A nanobody against the host cell division inhibitor Icd-like protein

The target is the host cell division inhibitor Icd-like protein from Enterobacterales, with this sequence: MSNITTAPQRFTFLFLAVVRANPQAHPHREQITAISEREARSLLAGRFVLVFAGRLPVLGEIHA
The binder is a nanobody, numbered sequentially along the chain shown, with this starting sequence: QVQLVESGGGLVQAEGSLRLSCLVSGDALSFAFMGWYRQAPGKQREFVARILGDSNIAYADSVRGRFTISKDNSKKTLYLQMGSLQPEDTAVYYCRLFDLGDYWGQGTQVTVSS

Predicted complex (target, then binder):
Amino acid sequence: MSNITTAPQRFTFLFLAVVRANPQAHPHREQITAISEREARSLLAGRFVLVFAGRLPVLGEIHA
Amino acid sequence: QVQLVESGGGLVQAEGSLRLSCLVSGDALSFAFMGWYRQAPGKQREFVARILGDSNIAYADSVRGRFTISKDNSKKTLYLQMGSLQPEDTAVYYCRLFDLGDYWGQGTQVTVSS
């Protein structure tokens, strides 16, 4: 039950995205779980141009 | 309810200029993607220009160098400055806002005569 060595709080990041290879592509949404926006972007930015659209904490990581 | 209302269309001679505006009303979550599309009679709607975030801009090749997209988030308004207009630019121009919803305006007619 003690998690003093657990990873930091993670968030589900939501981005609005356009495929990088096609600047005229329709926008869509991308979602990824990470500890920071920087990490989330590093996982997706190779494929997409991204705009941050929000984050929510991952609720299941801290159960009561 | 989010609504987009385009204005500024009309009849203009070739080589002329127009500025289109798109006012966003209602409770839009953000202005993360805003863009302009157009549809000429008998053709599919085509991409013209978009802003992703505040500064990532793209244009269709057919309008690059002649059209300029911009926005003012405080006024909830997207703009398209159209210069060096040609008859092939004749179309209904649509504004689009994409955030968690996907919203389109009713369109404004642009007609370019020789």
């Amino acid at each position: 039950m003690s998690n003093i060595t657990t990873a930091p709080q993670r968030f589900t990041f939501l981005f609005l995205a356009v495929v990088r290879a096609n600047p005229q592509a329709h926008p869509h949404r991308e979602q990824i779980t990470a500890i920071s926006e920087r990490e989330a972007r590093s996982l997706l930015a190779g494929r997409f141009v991204l705009v941050f659209a929000g984050r929510l904490p991952v609720l299941g990581e801290i159960h009561a | 309810q989010v609504q987009l209302v385009e204005s500024g269309g009309g009849l203009v001679q070739a080589e002329g200029s127009l500025r289109l505006s798109c006012l966003v009303s209602g409770d839009a979550l953000s202005f993360a993607f805003m863009g302009w599309y157009r549809q000429a009679p008998g053709k599919q709607r085509e991409f013209v220009a978009r802003i992703l975030g505040d500064s990532n801009i793209a244009y269709a090749d057919s309008v690059r160098g002649r059209f300029t997209i911009s926005k003012d988030n405080s006024k909830k308004t997207l703009y398209l400055q159209m210069g060096s207009l040609q008859p092939e630019d004749t179309a209904v121009y649509y504004c689009r806002l994409f955030d968690l919803g996907d919203y389109w305006g009713q369109g404004t007619q642009v007609t370019v005569s020789s």
Every structure and binding effect described here was computed, not measured, so experiments could tell a different story.

The first mutant, R50T/F98Y, carried one substitution in CDR2 and one in CDR3. It was expected to reduce affinity greatly, so the starting design stayed as the template, the best design so far, from which each mutant was made. In the template, the R50 side chain hydrogen-bonded to the backbone of target P23, and F98 packed against target L16, P27, H28 and R29. The model gave no reliable placement for the mutant. Threonine, short and uncharged, was probably a poor stand-in for arginine, though the F98Y share of the loss is unknown.

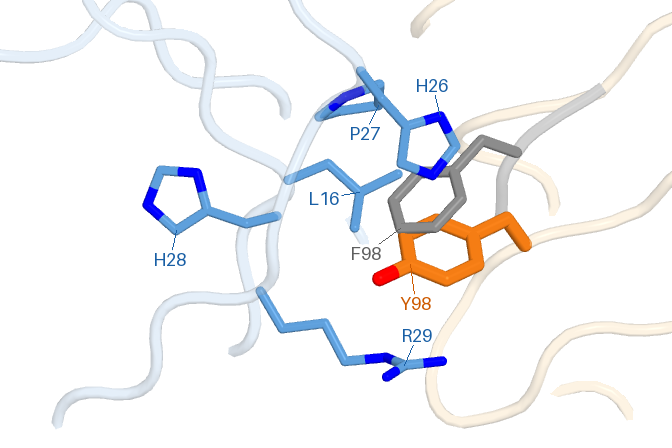
F98Y in CDR3, with the old side chain in gray, the new one in orange and target residues L16, H26, P27, H28 and R29 in blue. Dashes in these pictures mark polar contacts in a single prediction; some don't hold up in repeat predictions, and the text doesn't count them.

The next mutant was L52G/F98I. Predicted affinity decreased sharply, and the template was kept. L52, in CDR2, had packed against target V18, V49 and V51, while F98 covered its four target residues from CDR3. No dependable pose emerged for the pair. Glycine has no side chain with which to replace leucine's hydrophobic contacts, a likely contributor, but isoleucine also removed an aromatic ring at 98.

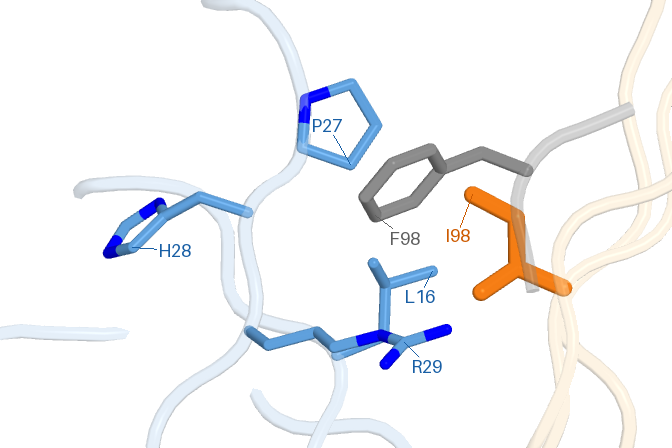
F98I in CDR3, shown with target residues L16, P27, H28 and R29.

R50G/G53W changed two CDR2 positions, and it too was expected to reduce affinity by a large margin; the template did not change. R50 supplied the side-chain hydrogen bond to the backbone of target P23, and G53 only grazed target V51. The mutant's own contacts could not be read with confidence. Glycine cannot make a side-chain hydrogen bond, which may account for part of the loss; the bulky tryptophan may account for the rest.

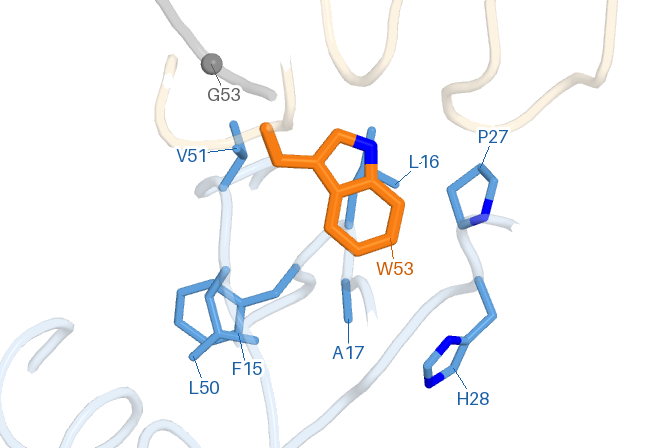
G53W in CDR2, laid onto the earlier design's pose, near target residues L16, P27, L50 and V51.

In Y59G/L100P, a CDR2 tyrosine and a CDR3 leucine were replaced. Predicted affinity fell steeply, leaving the template in place. Y59 had made only light contact with target Q24, whereas L100 packed against target L14 and hydrogen-bonded to target R29 through its backbone. The mutant's pose was too uncertain to interpret. Proline's ring restricts the backbone, so it may have suited position 100 badly, but Y59G could also have contributed.

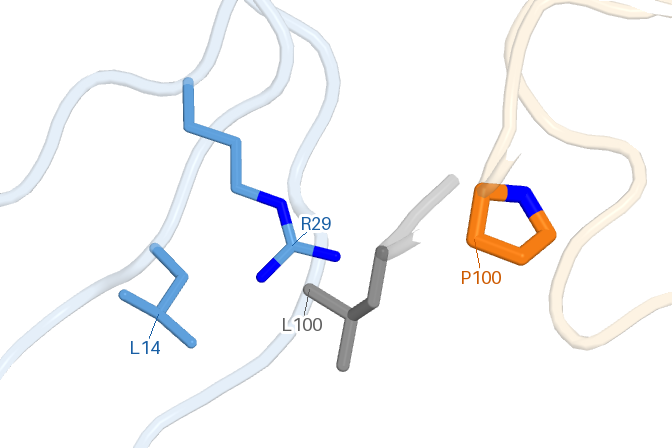
L100P in CDR3, with target residues L14 and R29.

A28T/D99I paired a CDR1 substitution with one in CDR3. No appreciable change in affinity was predicted, and the template was retained. Residue 28 had no steady target contact before or after. At 99, the backbone hydrogen bond to target R29 survived the switch from a charged side chain to a hydrophobic one. That is a plausible reason for the neutral result: the contact seen here did not depend on the side chain.

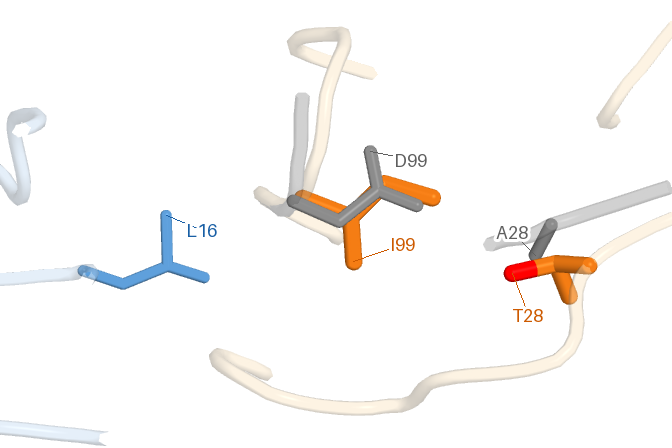
A28T in CDR1 and D99I in CDR3, with target residue L16.

F33E/D99N altered CDR1 and CDR3. It was expected to reduce affinity severely, so it was not carried forward. F33 had packed against target V18 and P27, and D99 had bonded to target R29 through its backbone. The mutant had no trustworthy pose. A negative charge is likely to be unwelcome where phenylalanine met valine and proline, although the pairing leaves the effect of D99N unresolved.

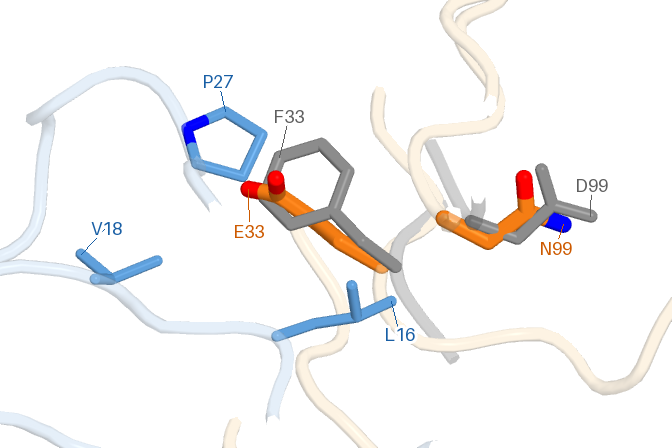
F33E and D99N, laid onto the earlier design's pose, with target residues L16, V18 and P27.

F33W/L100I kept both positions hydrophobic, yet predicted affinity decreased, if less drastically than with F33E/D99N. The template stood. F33 had rested on target V18 and P27; L100 had packed on target L14 and made its backbone hydrogen bond to target R29. Neither new residue could be placed confidently. Tryptophan is larger than phenylalanine and may have fitted poorly, but the loss cannot be assigned to one substitution.

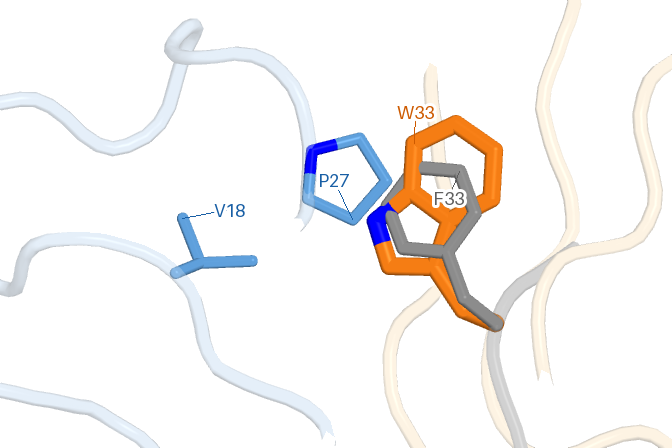
F33W in CDR1, with target residues V18 and P27.

D99Q/L100Y changed neighboring CDR3 residues. Predicted affinity was essentially unchanged, and the template stayed as it was. Both positions kept their backbone hydrogen bonds to target R29, while Y100 lost the packing that L100 had made on target L14. The surviving backbone contacts may explain the tolerance, and the L14 packing looks dispensable, at least in this combination.

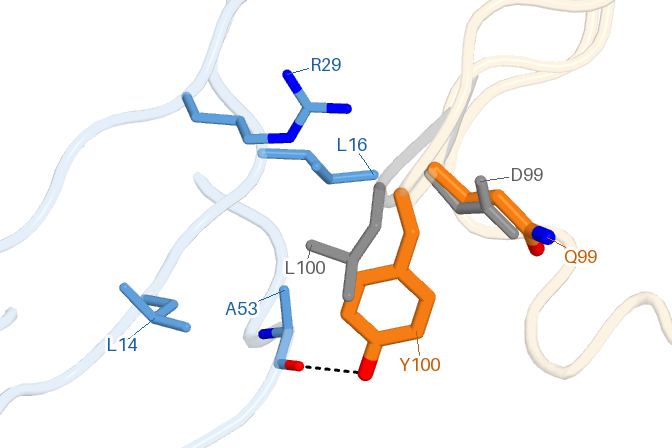
D99Q and L100Y in CDR3, with target residues L14, L16, R29 and A53.

F31Q/M34V made two substitutions in CDR1. It was expected to enhance affinity, and it became the new template. F31 had no steady target contact; Q31 lightly touched target L16 and V51. Nearby, A32 gave up its firm packing on those same two residues. Residue 34 made no steady target contact in either version. With one weak contact gained and firmer ones lost, the contacts do not explain the improvement, nor do they show which substitution was responsible.

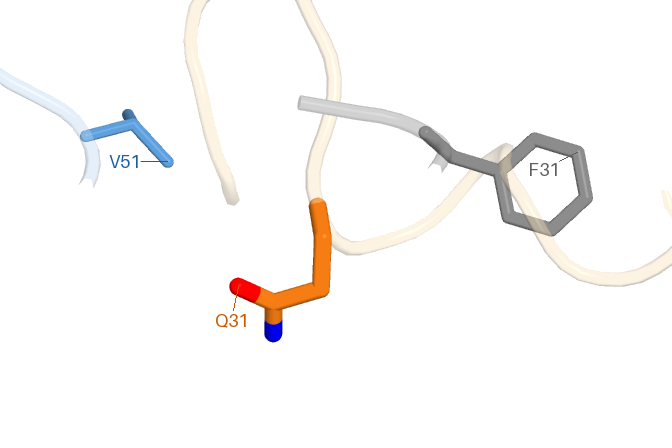
F31Q in CDR1, with target residue V51.

Y59H/R96T, built on the new template, combined a CDR2 and a CDR3 substitution. A large drop in affinity was predicted, and the template was unchanged. R96 had hydrogen-bonded to target H26 and packed against target P27, while Y59 brushed target Q24. No confident set of replacement contacts was available. Threonine is much shorter than arginine and carries no charge, so it may not have covered both roles; Y59H remains a possible contributor.

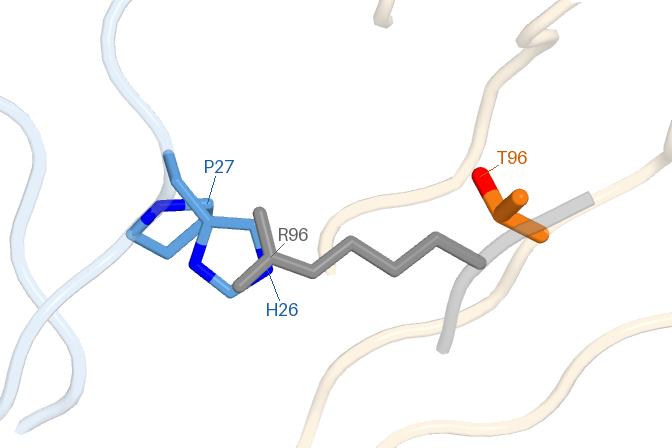
R96T in CDR3, with target residues H26 and P27.

Y59L/F98Y was expected to reduce affinity, and the template was kept. Here the contacts could be compared. L59 still touched target Q24 lightly. Y98 held on to target L16, P27 and H28 but lost its packing on R29, and the unchanged L52 lost contact with target V18. Tyrosine's added polar hydroxyl may have been a poor match for this packed position, though Y59L was changed at the same time.

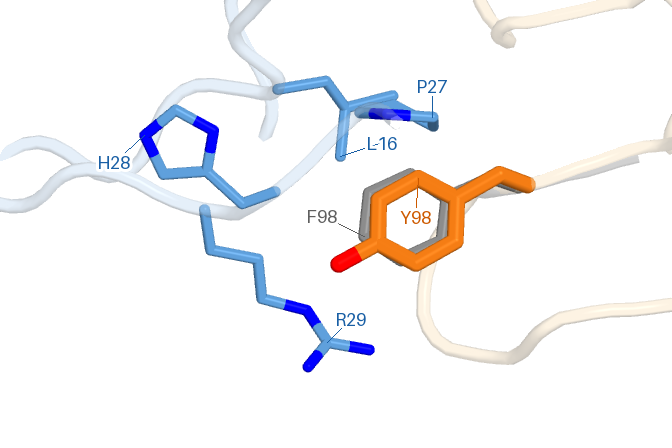
F98Y in CDR3, with target residues L16, P27, H28 and R29.

R50Y/F98W placed larger aromatic groups in CDR2 and CDR3. Predicted affinity decreased markedly, so the template remained. The substitutions replaced the arginine that reached the backbone of target P23 and the phenylalanine that packed on target L16, P27, H28 and R29. The resulting pose was not reliable. Tryptophan's extra size may have been hard to accommodate at 98, but R50Y could equally have caused harm.

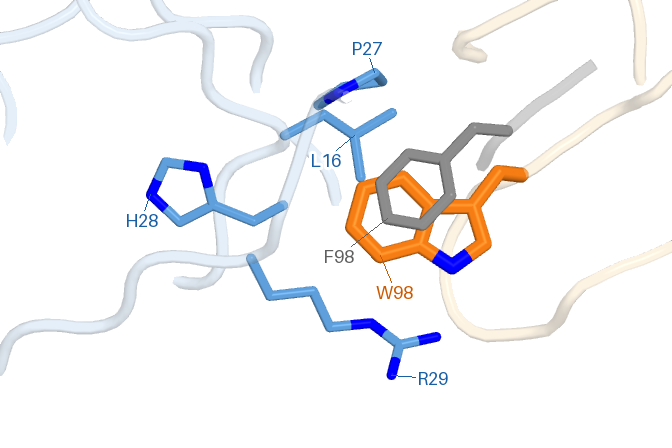
F98W in CDR3, with target residues L16, P27, H28 and R29.

N56W/Y59A altered two CDR2 positions. It was expected to reduce affinity heavily, and the template was not replaced. N56 had packed against target V49, and Y59 had lightly touched target Q24. The new arrangement could not be modelled with confidence. Tryptophan is far bulkier than asparagine and may have crowded the site, but the loss of the tyrosine ring at 59 is not separated from that effect.

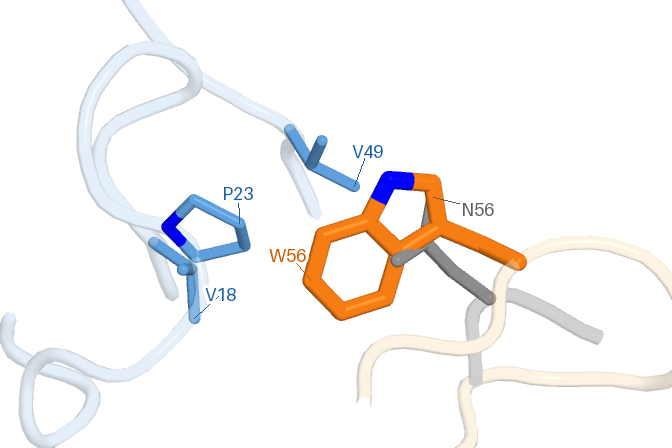
N56W in CDR2, with target residues V18, P23 and V49.

F33V/F98W made one aromatic position smaller and another larger. Predicted affinity dropped sharply, and the template held. F33 had packed on target V18 and P27, and F98 on target L16, P27, H28 and R29. The mutant's contacts were too uncertain to describe. Valine offers less surface than phenylalanine, a possible source of loss, while the larger tryptophan may have added its own.

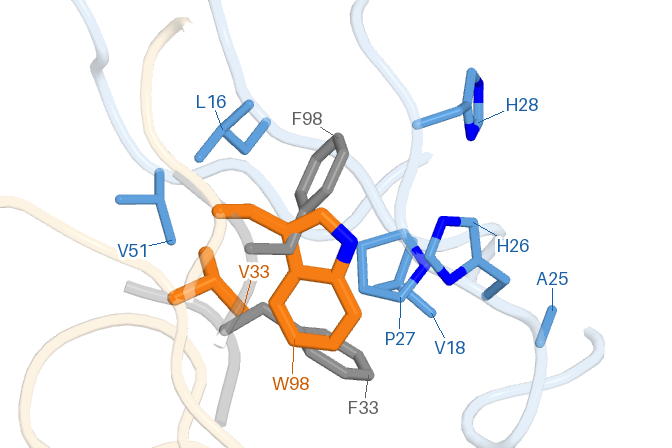
F33V and F98W, with target residues including L16, V18, P27 and H28.

A28T/D99T again combined CDR1 with CDR3. This mutant was expected to enhance affinity, and it became the template. T28 had no steady target contact, just like A28, and T99 preserved the backbone hydrogen bond to target R29. These contacts give no clear reason for the gain. Nor can either substitution be credited alone, although A28T had brought no gain when paired with D99I in the earlier template.

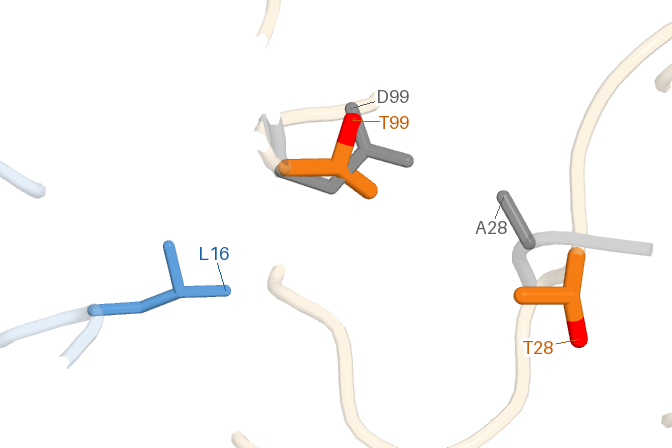
A28T in CDR1 and D99T in CDR3, with target residue L16.

A32L/F33M changed adjacent CDR1 residues. It was expected to reduce affinity greatly, so the template was kept. A32 had brushed target L16 and V51, but L32 had no steady contact. M33 retained target V18 and P27 and added L16, while R50 gained packing on V18. Against that, Y37 lost target H26 and L52 lost target V18. Methionine's lack of an aromatic ring may have mattered, but extra contacts at 33 clearly did not guarantee a better prediction.

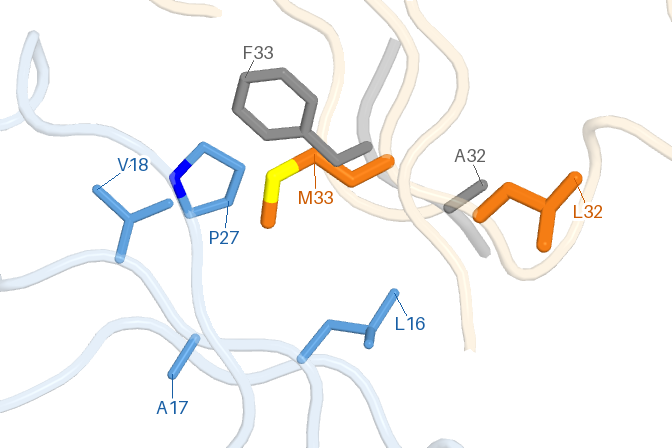
A32L and F33M in CDR1, with target residues L16, A17, V18 and P27.

Q31E/T99D introduced two negative charges, the second restoring the starting residue at 99. Predicted affinity decreased, and the template stayed. Q31 had packed on target V51; E31 only skimmed L16 and V51. D99 kept the backbone hydrogen bond to target R29. Glutamate's charge may have been unfavorable beside those hydrophobic target residues, but the return to aspartate could also have contributed.

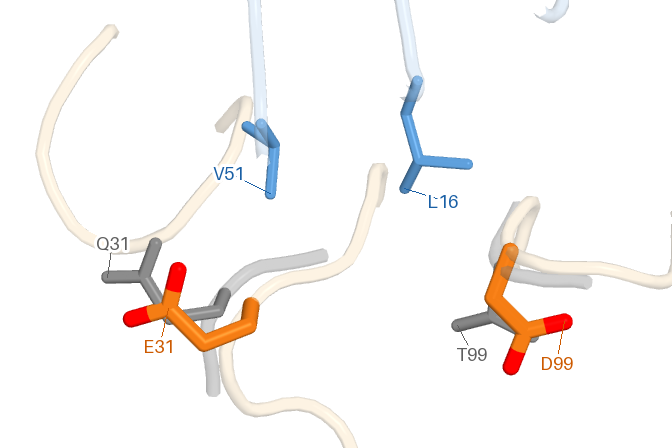
Q31E in CDR1 and T99D in CDR3, with target residues L16 and V51.

F33L/D102W affected CDR1 and CDR3. It was expected to reduce affinity substantially, and the template was retained. F33 had packed on target V18 and P27, and D102 had lightly touched target R29. No reliable pose was obtained. Leucine is hydrophobic but smaller than phenylalanine and not aromatic, which may have weakened the fit, although the large change at 102 cannot be ruled out.

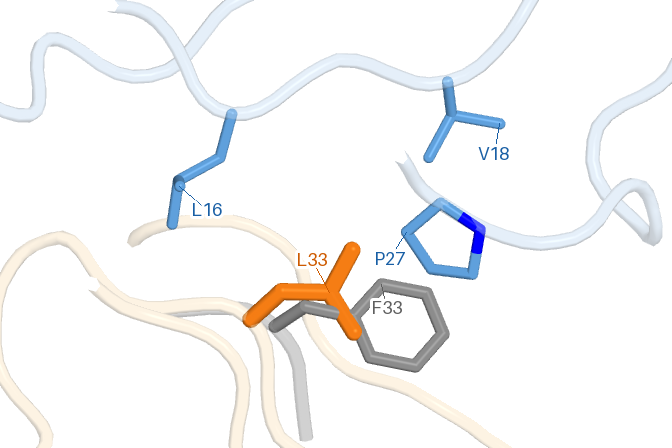
F33L in CDR1, with target residues L16, V18 and P27.

The best design was therefore the template carrying A28T, F31Q, M34V and D99T. Its affinity was predicted to be far higher than that of the starting design, with moderate confidence in the modelled interface. Its sequence is: QVQLVESGGGLVQAEGSLRLSCLVSGDTLSQAFVGWYRQAPGKQREFVARILGDSNIAYADSVRGRFTISKDNSKKTLYLQMGSLQPEDTAVYYCRLFTLGDYWGQGTQVTVSS

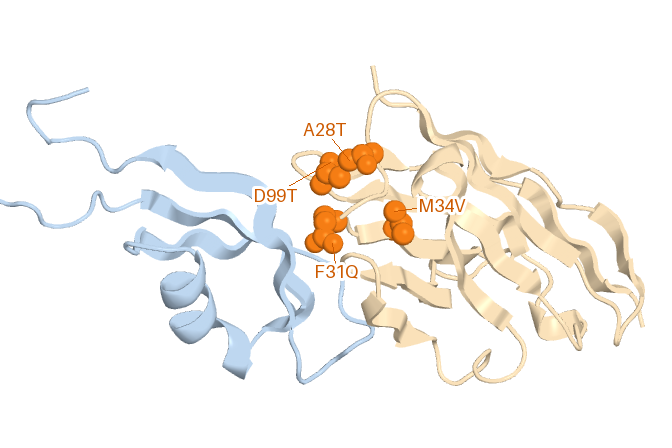
The whole final complex, with the target in pale blue, the binder in pale orange and the side chains that differ from the start as orange spheres.

Taken together, the predictions favor a binder that covers the target's hydrophobic surface around L16, V18, P27, V49 and V51 while making polar contacts at its edges. Phenylalanine is favored at 33 and 98: every replacement tried at either position belonged to a mutant with lower predicted affinity, whether it was larger, smaller or more polar. Leucine at 52 suits the valines, though only glycine was tested against it, and alongside another substitution.

Arginine is favored at 50, for its side-chain bond to the backbone of target P23, and at 96, where it meets target H26 and P27. Tyrosine at 59 and asparagine at 56 also look worth keeping, with less certainty about their individual importance. At 99 and 100, the backbone bonds to target R29 seem to matter more than any one side chain. Threonine at 99 and glutamine at 31 belong to the best design, but their separate contributions are unknown.

The predictions advise against placing a negative charge at 31 or 33, shortening the arginines, or enlarging 98. Because every mutant combined two substitutions, these are working preferences, and single substitutions would be the natural way to test them.